Designing a minibinder against a DUF6876 family protein

The surface covered by the binder is a patch of loops and short helical stretches on a DUF6876 family protein from Chryseobacterium. It mixes aromatic and aliphatic side chains with acidic and basic ones. The binder is a helical protein of 86 residues whose second and third helices face this patch.

Target sequence: MMVRKALKNSANDLYDFYQYPEELHSYRGLISITLGIHDLITEENCSWILDVILENQQTLSDHNIQIWELYRIGQDTFNLTGSTDNGEVIFTCENQKFKSFWDYLQIIKKGYLLCLPVERNIY

Starting binder: SAEEVFELLEELVREIERAIEESEELSLDELEEIFDENFDKLRRYRKLARQAGYNPRIHAALKRVREASKAFDDVIEEREELEAAQ

Predicted structure:
Amino acid sequence: MMVRKALKNSANDLYDFYQYPEELHSYRGLISITLGIHDLITEENCSWILDVILENQQTLSDHNIQIWELYRIGQDTFNLTGSTDNGEVIFTCENQKFKSFWDYLQIIKKGYLLCLPVERNIY
Amino acid sequence: SAEEVFELLEELVREIERAIEESEELSLDELEEIFDENFDKLRRYRKLARQAGYNPRIHAALKRVREASKAFDDVIEEREELEAAQ
Repeated sequence: MMVRKALKNSANDLYDFYQYPEELHSYRGLISITLGIHDLITEENCSWILDVILENQQTLSDHNIQIWELYRIGQDTFNLTGSTDNGEVIFTCENQKFKSFWDYLQIIKKGYLLCLPVERNIY
Repeated sequence: SAEEVFELLEELVREIERAIEESEELSLDELEEIFDENFDKLRRYRKLARQAGYNPRIHAALKRVREASKAFDDVIEEREELEAAQ
């Protein structure tokens, strides 16, 4: 558990009904994304998270499973971390300005796919 | 139905706006409870909206709910700061 606020108002709870396989989407021709990720970045205006993930794969791609977490630290301020499946933090991007009514978001990278936690085992 | 989902979302917007207007009459605990209840409603209504398929009125209503929710979150955060200063 990284952030206590995530226990109250997680964006993942608003996007928890993606439990069946759907056709994958391409994000900028660089990676596959699930329908859940596609809807999330469109509706919550948070595609910048995917850009940060992609920009850092030169040094992080050896980790086939990456857990990316965005968590609130202030009114319009969030930290973004990338971790291994074992919980080792391998990337941190602090003090990101972002407006949201929710406090937490997790995105999973599995090889060349980005998905939501609820989608982790269906692709 | 799409019309029913739209009406639920519009009612949720009105509930949030009312909570903002009445916020000074409510305790921080009451504000947080209302926020959590509205968050649960949004979760359920978003699922229904997805099942109804694309509809520009529903998508616009979802945007209004998000904007109202952000405004209400700002009210709660300001109240938290004021009470913490005591």

All structures and binding effects here are computed estimates that experiments have yet to confirm. Mutations are always in the binder, and each variant is compared with the parent sequence, the best design up to that point.

True or false: F35L is predicted to cost the binder some of its binding? True, and the loss is large. In helix 2, F35 rests against target N9 and F101. The leucine variant has no reliable placement on the target, so its contacts cannot be read. Plausibly the smaller side chain cannot replace a broad ring beside target F101.

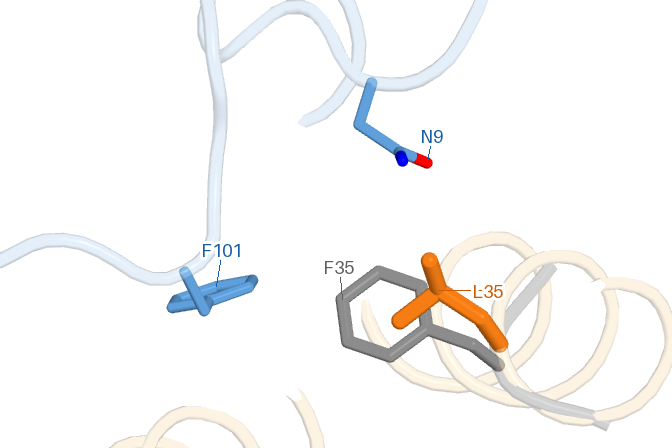
F35L near target N9 and F101, with the old side chain gray, the new one orange and target residues blue. Only one of the repeated predictions is pictured each time, with dashes for its possible hydrogen bonds; some don't hold up in repeat predictions, and the text doesn't count them.

How is F35Q/F39L/D73A expected to affect affinity? It decreases sharply. In the parent, both helix 2 phenylalanines touch target N9 and F101, and F39 also reaches target L14. D73, in helix 3, pairs with target R72 and lies against F101. The variant docks differently, with none of the replacements holding a lasting contact, and the blame cannot be divided among them.

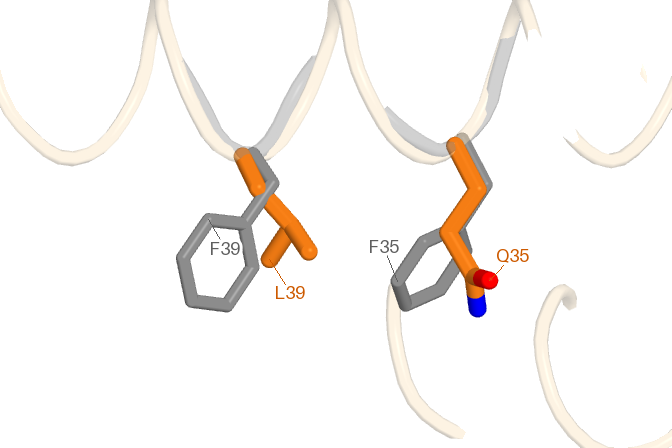
The F35Q and F39L side chains, with no target residue near enough to draw.

Is D73E expected to enhance or reduce affinity? It is expected to reduce it greatly. Glutamate still touches target F101, but the salt bridge to target R72 disappears and the binder sits in a different orientation. Since the charge is unchanged, the extra length may be a poor fit here.

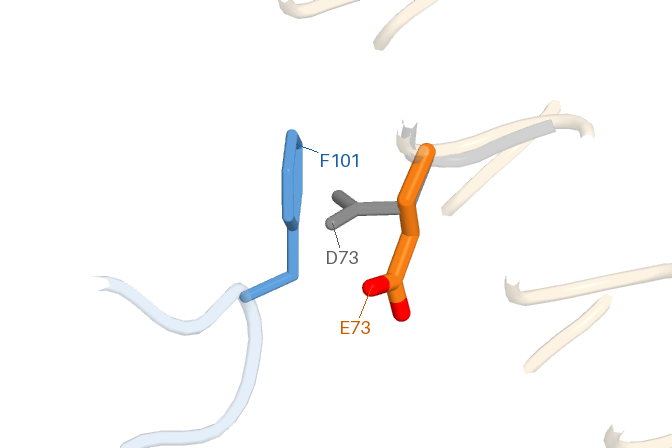
D73E beside target F101.

Would the R66K variant bind less well than the parent? Yes, far less well in the prediction. R66, in helix 3, lies against target F101. Lysine instead meets target D16 and F17 in a different binding arrangement, forming a salt bridge with D16. Arginine's flat guanidinium group may suit the aromatic ring in a way that lysine's amine does not.

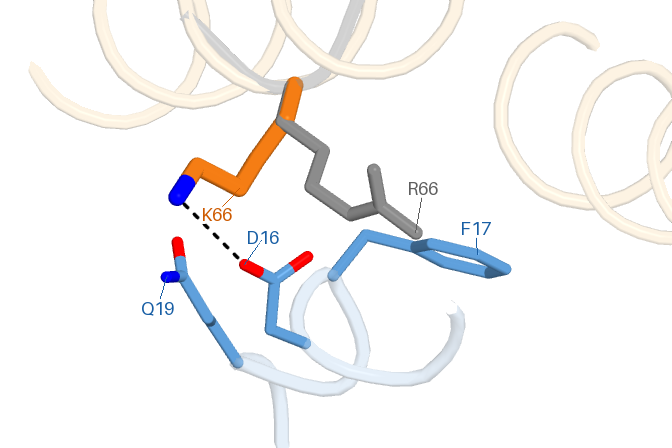
R66K with target D16, F17 and Q19.

Is complex formation favoured or disfavoured by R46M? It is predicted to be strongly disfavoured. From helix 2, R46 lies along target Y15 and F17, hydrogen-bonds to target Y18 and the L14 backbone, and pairs with target E43. Methionine touches target L14, Y15 and F17 but makes none of the polar links, and the binder shifts. Greasy contact alone seems insufficient at this position.

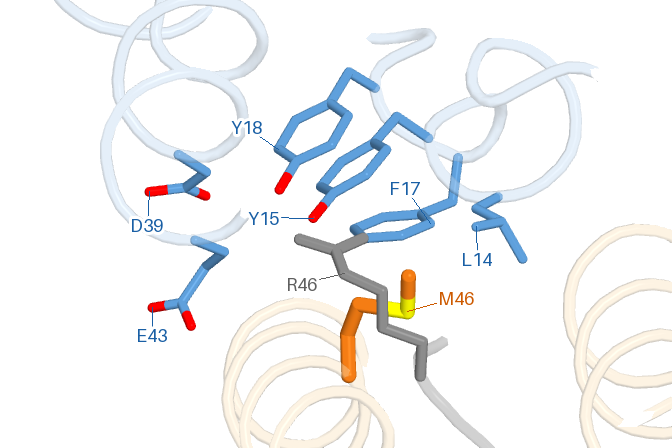
R46M among target L14, Y15, F17, Y18, D39 and E43.

True or false: F39L by itself would weaken predicted binding? True, by a wide margin. Leucine keeps none of the ring's contacts with target N9, L14 and F101. As the binder shifts, its L42 also leaves target L14 and F101, and its F35 leaves target N9. Binder R46 gains a hydrogen bond to target Y15, but the hydrophobic cluster appears to need the larger ring.

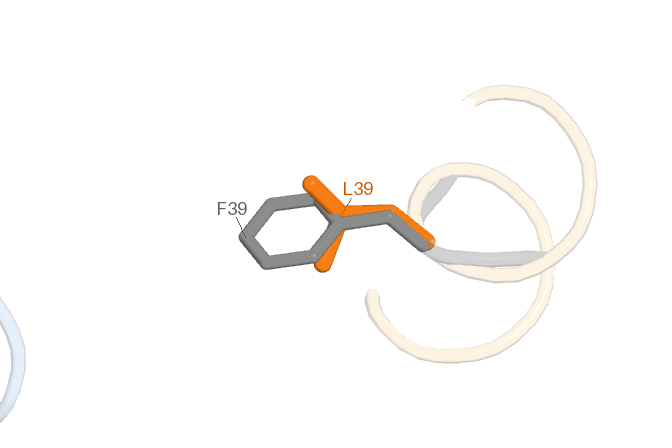
F39L, with no target residue close enough to show.

What does E32D/R46E/D74N do to computed affinity? Affinity falls steeply. The binder docks differently, and position 32 merely trades a glancing contact with target K8 for one with M1. E46 and N74 find no stable partners, so R46's network and D74's hydrogen bond to target Q75 are gone. Placing an acid near target E43 is a likely cause, though it is not tested alone.

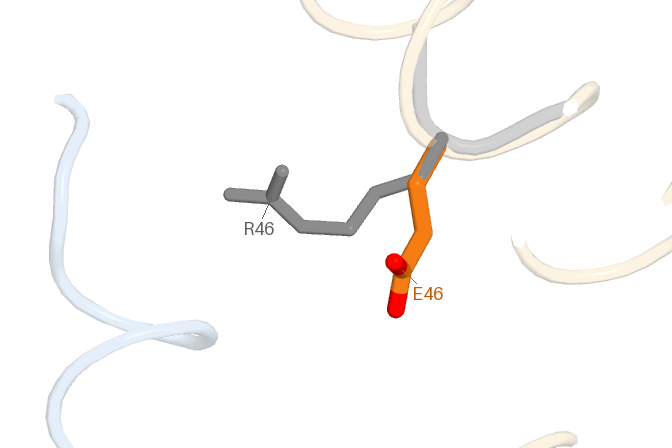
R46E, drawn without target residues because none is nearby.

Should S69L be affinity-enhancing or affinity-reducing? It is predicted to be strongly reducing. The small helix 3 serine fits against target F101, whereas leucine only grazes target L14. The binder slides, its R43 and R46 pair with target D13, and its L42 loses target L14 and F101. There is probably too little room for a bulky side chain, even a hydrophobic one.

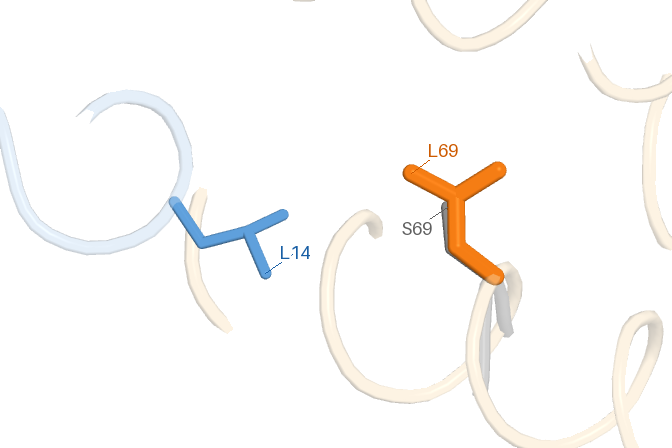
S69L next to target L14.

Would R46L/K70I/E77D bind less well than the parent? Yes, it is expected to bind much less well. The mutations replace the polar network of R46 and alter two helix 3 residues: K70, which pairs with target D76, and E77, which pairs with target R72. No dependable complex emerges. The earlier R46M result makes leucine at 46 a suspect.

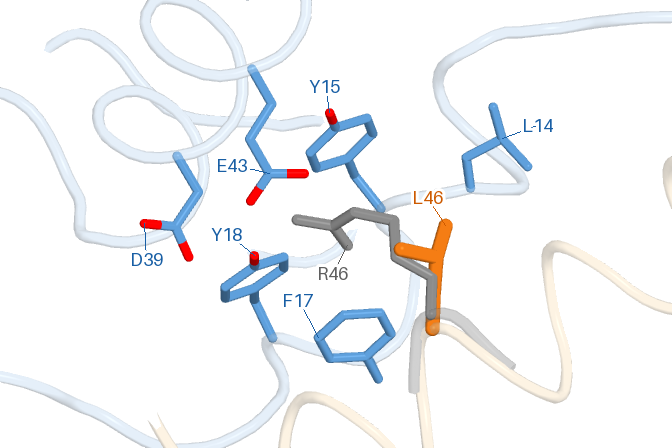
R46L with target L14, Y15, F17, Y18, D39 and E43.

Does K70I alone favour or disfavour complex formation? The model favours it. Lysine pairs with target D76 but also brings a positive charge close to target R72. Isoleucine gives up both interactions and keeps the packing on target K99, S100 and F101, which suggests that this site mainly wants nonpolar surface. Elsewhere, binder D74 pairs with target K99, and target E43 exchanges its salt bridge with binder R46 for a hydrogen bond with binder H59. K70I joins the parent sequence.

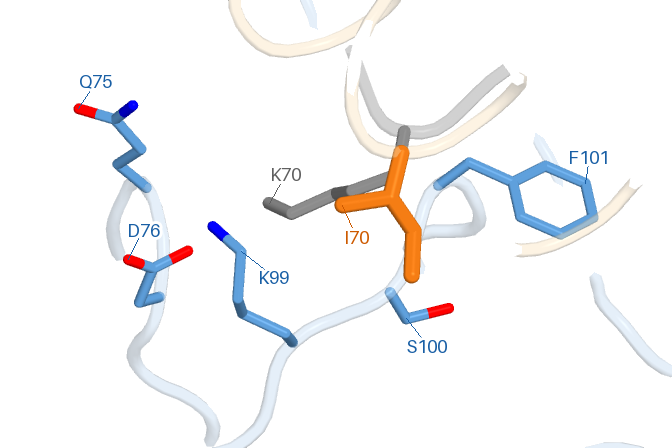
K70I among target Q75, D76, K99, S100 and F101.

True or false: E7Q would cost the binder some predicted binding? False; binding is retained at about the same level. Position 7 is in helix 1, and neither side chain has a lasting contact with the target. The parent keeps E7.

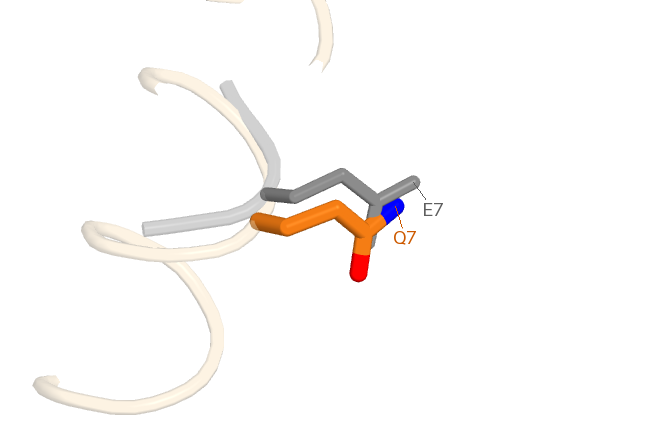
E7Q, with no target residue within drawing distance.

What effect is R50K/L62K/D73Q expected to have on affinity? None that is discernible. In helix 2, position 50 keeps target F17 but trades target L35 and a salt bridge with target D39 for contact with Y18. In helix 3, K62 pairs with target E43, which leucine hardly reaches. Q73 stays on target F101 but lacks the salt bridge that D73 makes with target K5 in this parent. Gains and losses may cancel, and the set is not kept.

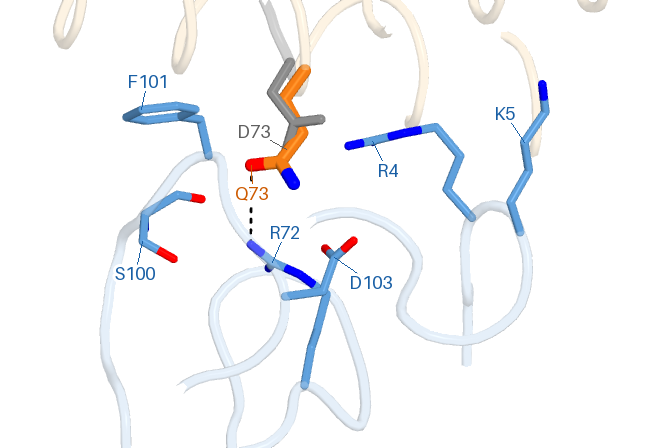
D73Q with target R4, K5, R72, S100, F101 and D103.

Is K47I predicted to enhance or reduce affinity? Neither. Both side chains reach from helix 2 to target F17, so a hydrocarbon surface seems to be enough. Binder R43 loses touch with target D13, and binder D74 with target K99, at little apparent cost. K47 stays.

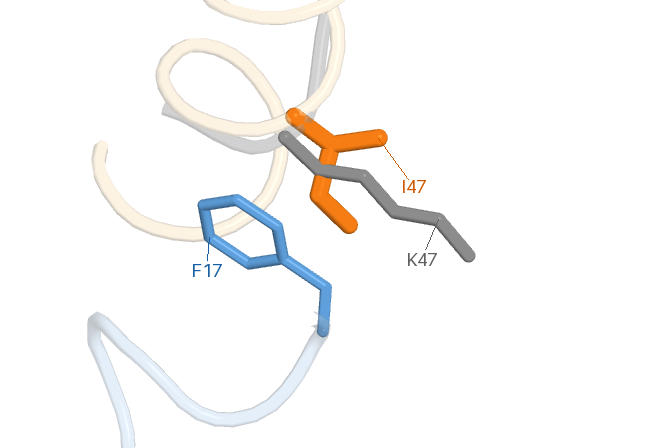
K47I against target F17.

Would the E77D variant bind less well than the parent? No, about as well in the model. In this parent E77 touches target Q75, while the shorter aspartate pairs with target K5. The added salt bridge brings no clear benefit, and E77 remains. With K70I helpful and E77D neutral, suspicion for the earlier R46L/K70I/E77D loss falls further on R46L.

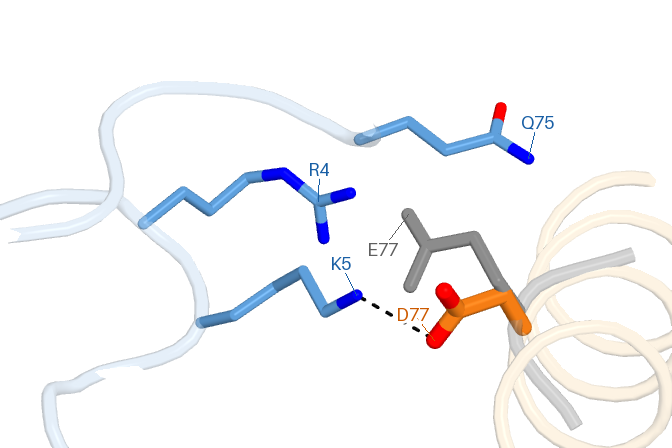
E77D near target R4, K5 and Q75.

Is complex formation favoured or disfavoured by R46K/R50K/L62K? It is predicted to be favoured. K46 keeps arginine's packing on target L14, Y15 and F17, swaps the L14 backbone hydrogen bond for one to Y15, and pairs with target E43 and E44. K50 lies on target F17 and Y18 and pairs with target E22 instead of D39, while K62 again pairs with target E43. The lysines seem well matched to this mix of rings and acids. Compared with the neutral R50K/L62K/D73Q, this variant both adds K46 and retains D73, so no single mutation earns the credit. All three enter the parent sequence.

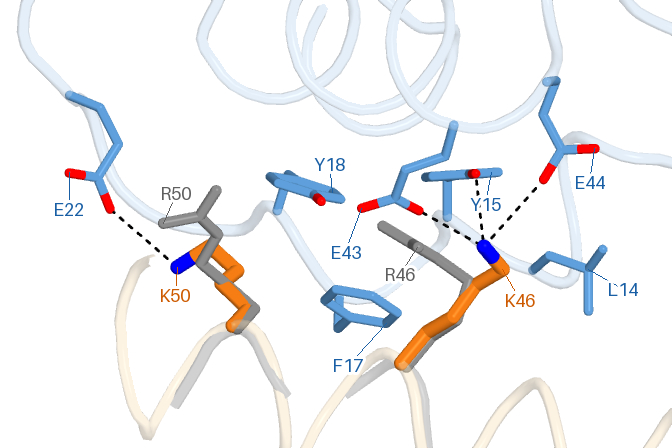
R46K and R50K with target L14, Y15, F17, Y18, E22, E43 and E44.

True or false: R43A/Q51E/E77S is expected to lose binding? True, and heavily. In the parent, helix 2's R43 lies on target D13 and L14 and pairs with D16. Binder Q51 has no regular partner, and E77 touches target Q75. The variant cannot be placed with confidence. Losing the arginine, or adding an acid near an acidic surface, could be responsible, but the effects are not separated.

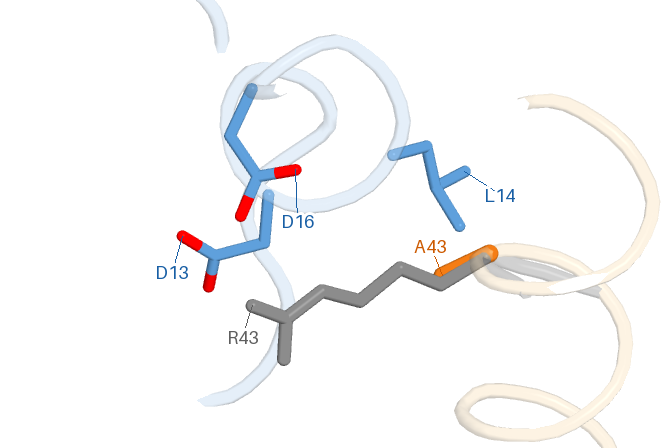
R43A with target D13, L14 and D16.

How does K62R affect predicted affinity? Affinity decreases. Arginine keeps the salt bridge with target E43 but loses lysine's close packing against it. Binder K50 switches from target E22 back to D39, binder R43 leaves target L14, and binder D74 regains target K99. These mixed changes do not clearly explain the loss, and the parent keeps K62.

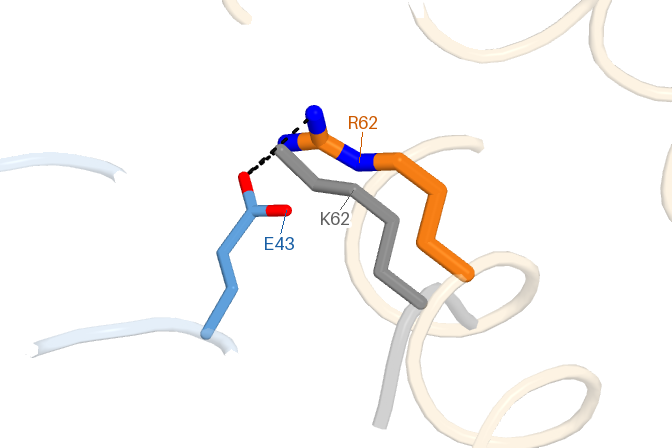
K62R beside target E43.

The best design overall is R46K/R50K/L62K/K70I, with a confidently modelled interface and far better predicted binding than the starting binder.

Final binder: SAEEVFELLEELVREIERAIEESEELSLDELEEIFDENFDKLRRYKKLAKQAGYNPRIHAAKKRVREASIAFDDVIEEREELEAAQ

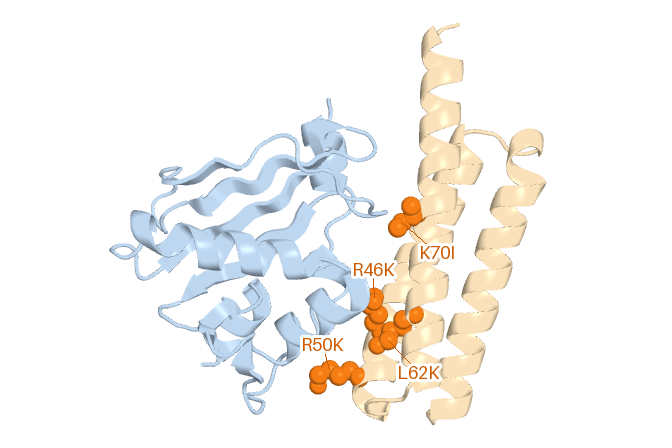
The final complex, with the target pale blue, the binder pale orange and side chains that differ from the start as orange spheres.

The predictions favour a binder that closely surrounds target F101 and covers neighbouring L14. That means phenylalanines at binder positions 35 and 39 alongside L42, a small residue at 69, arginine at 66 and nonpolar isoleucine at 70. Aspartate at 73 suits the basic edge formed by target K5 and R72. Across target Y15, F17 and the surrounding acids, the predictions favour long, positively charged side chains: lysines at 46, 50 and 62 as a set, with R43 best left in place. Binder positions 7, 47 and 77 tolerate the single substitutions tried.

The changes to avoid, on these predictions, are shrinking either phenylalanine, adding bulk at 69 and removing the positive charge at 46. Preserving charge is no guarantee, since D73E, R66K and K62R all lower predicted binding.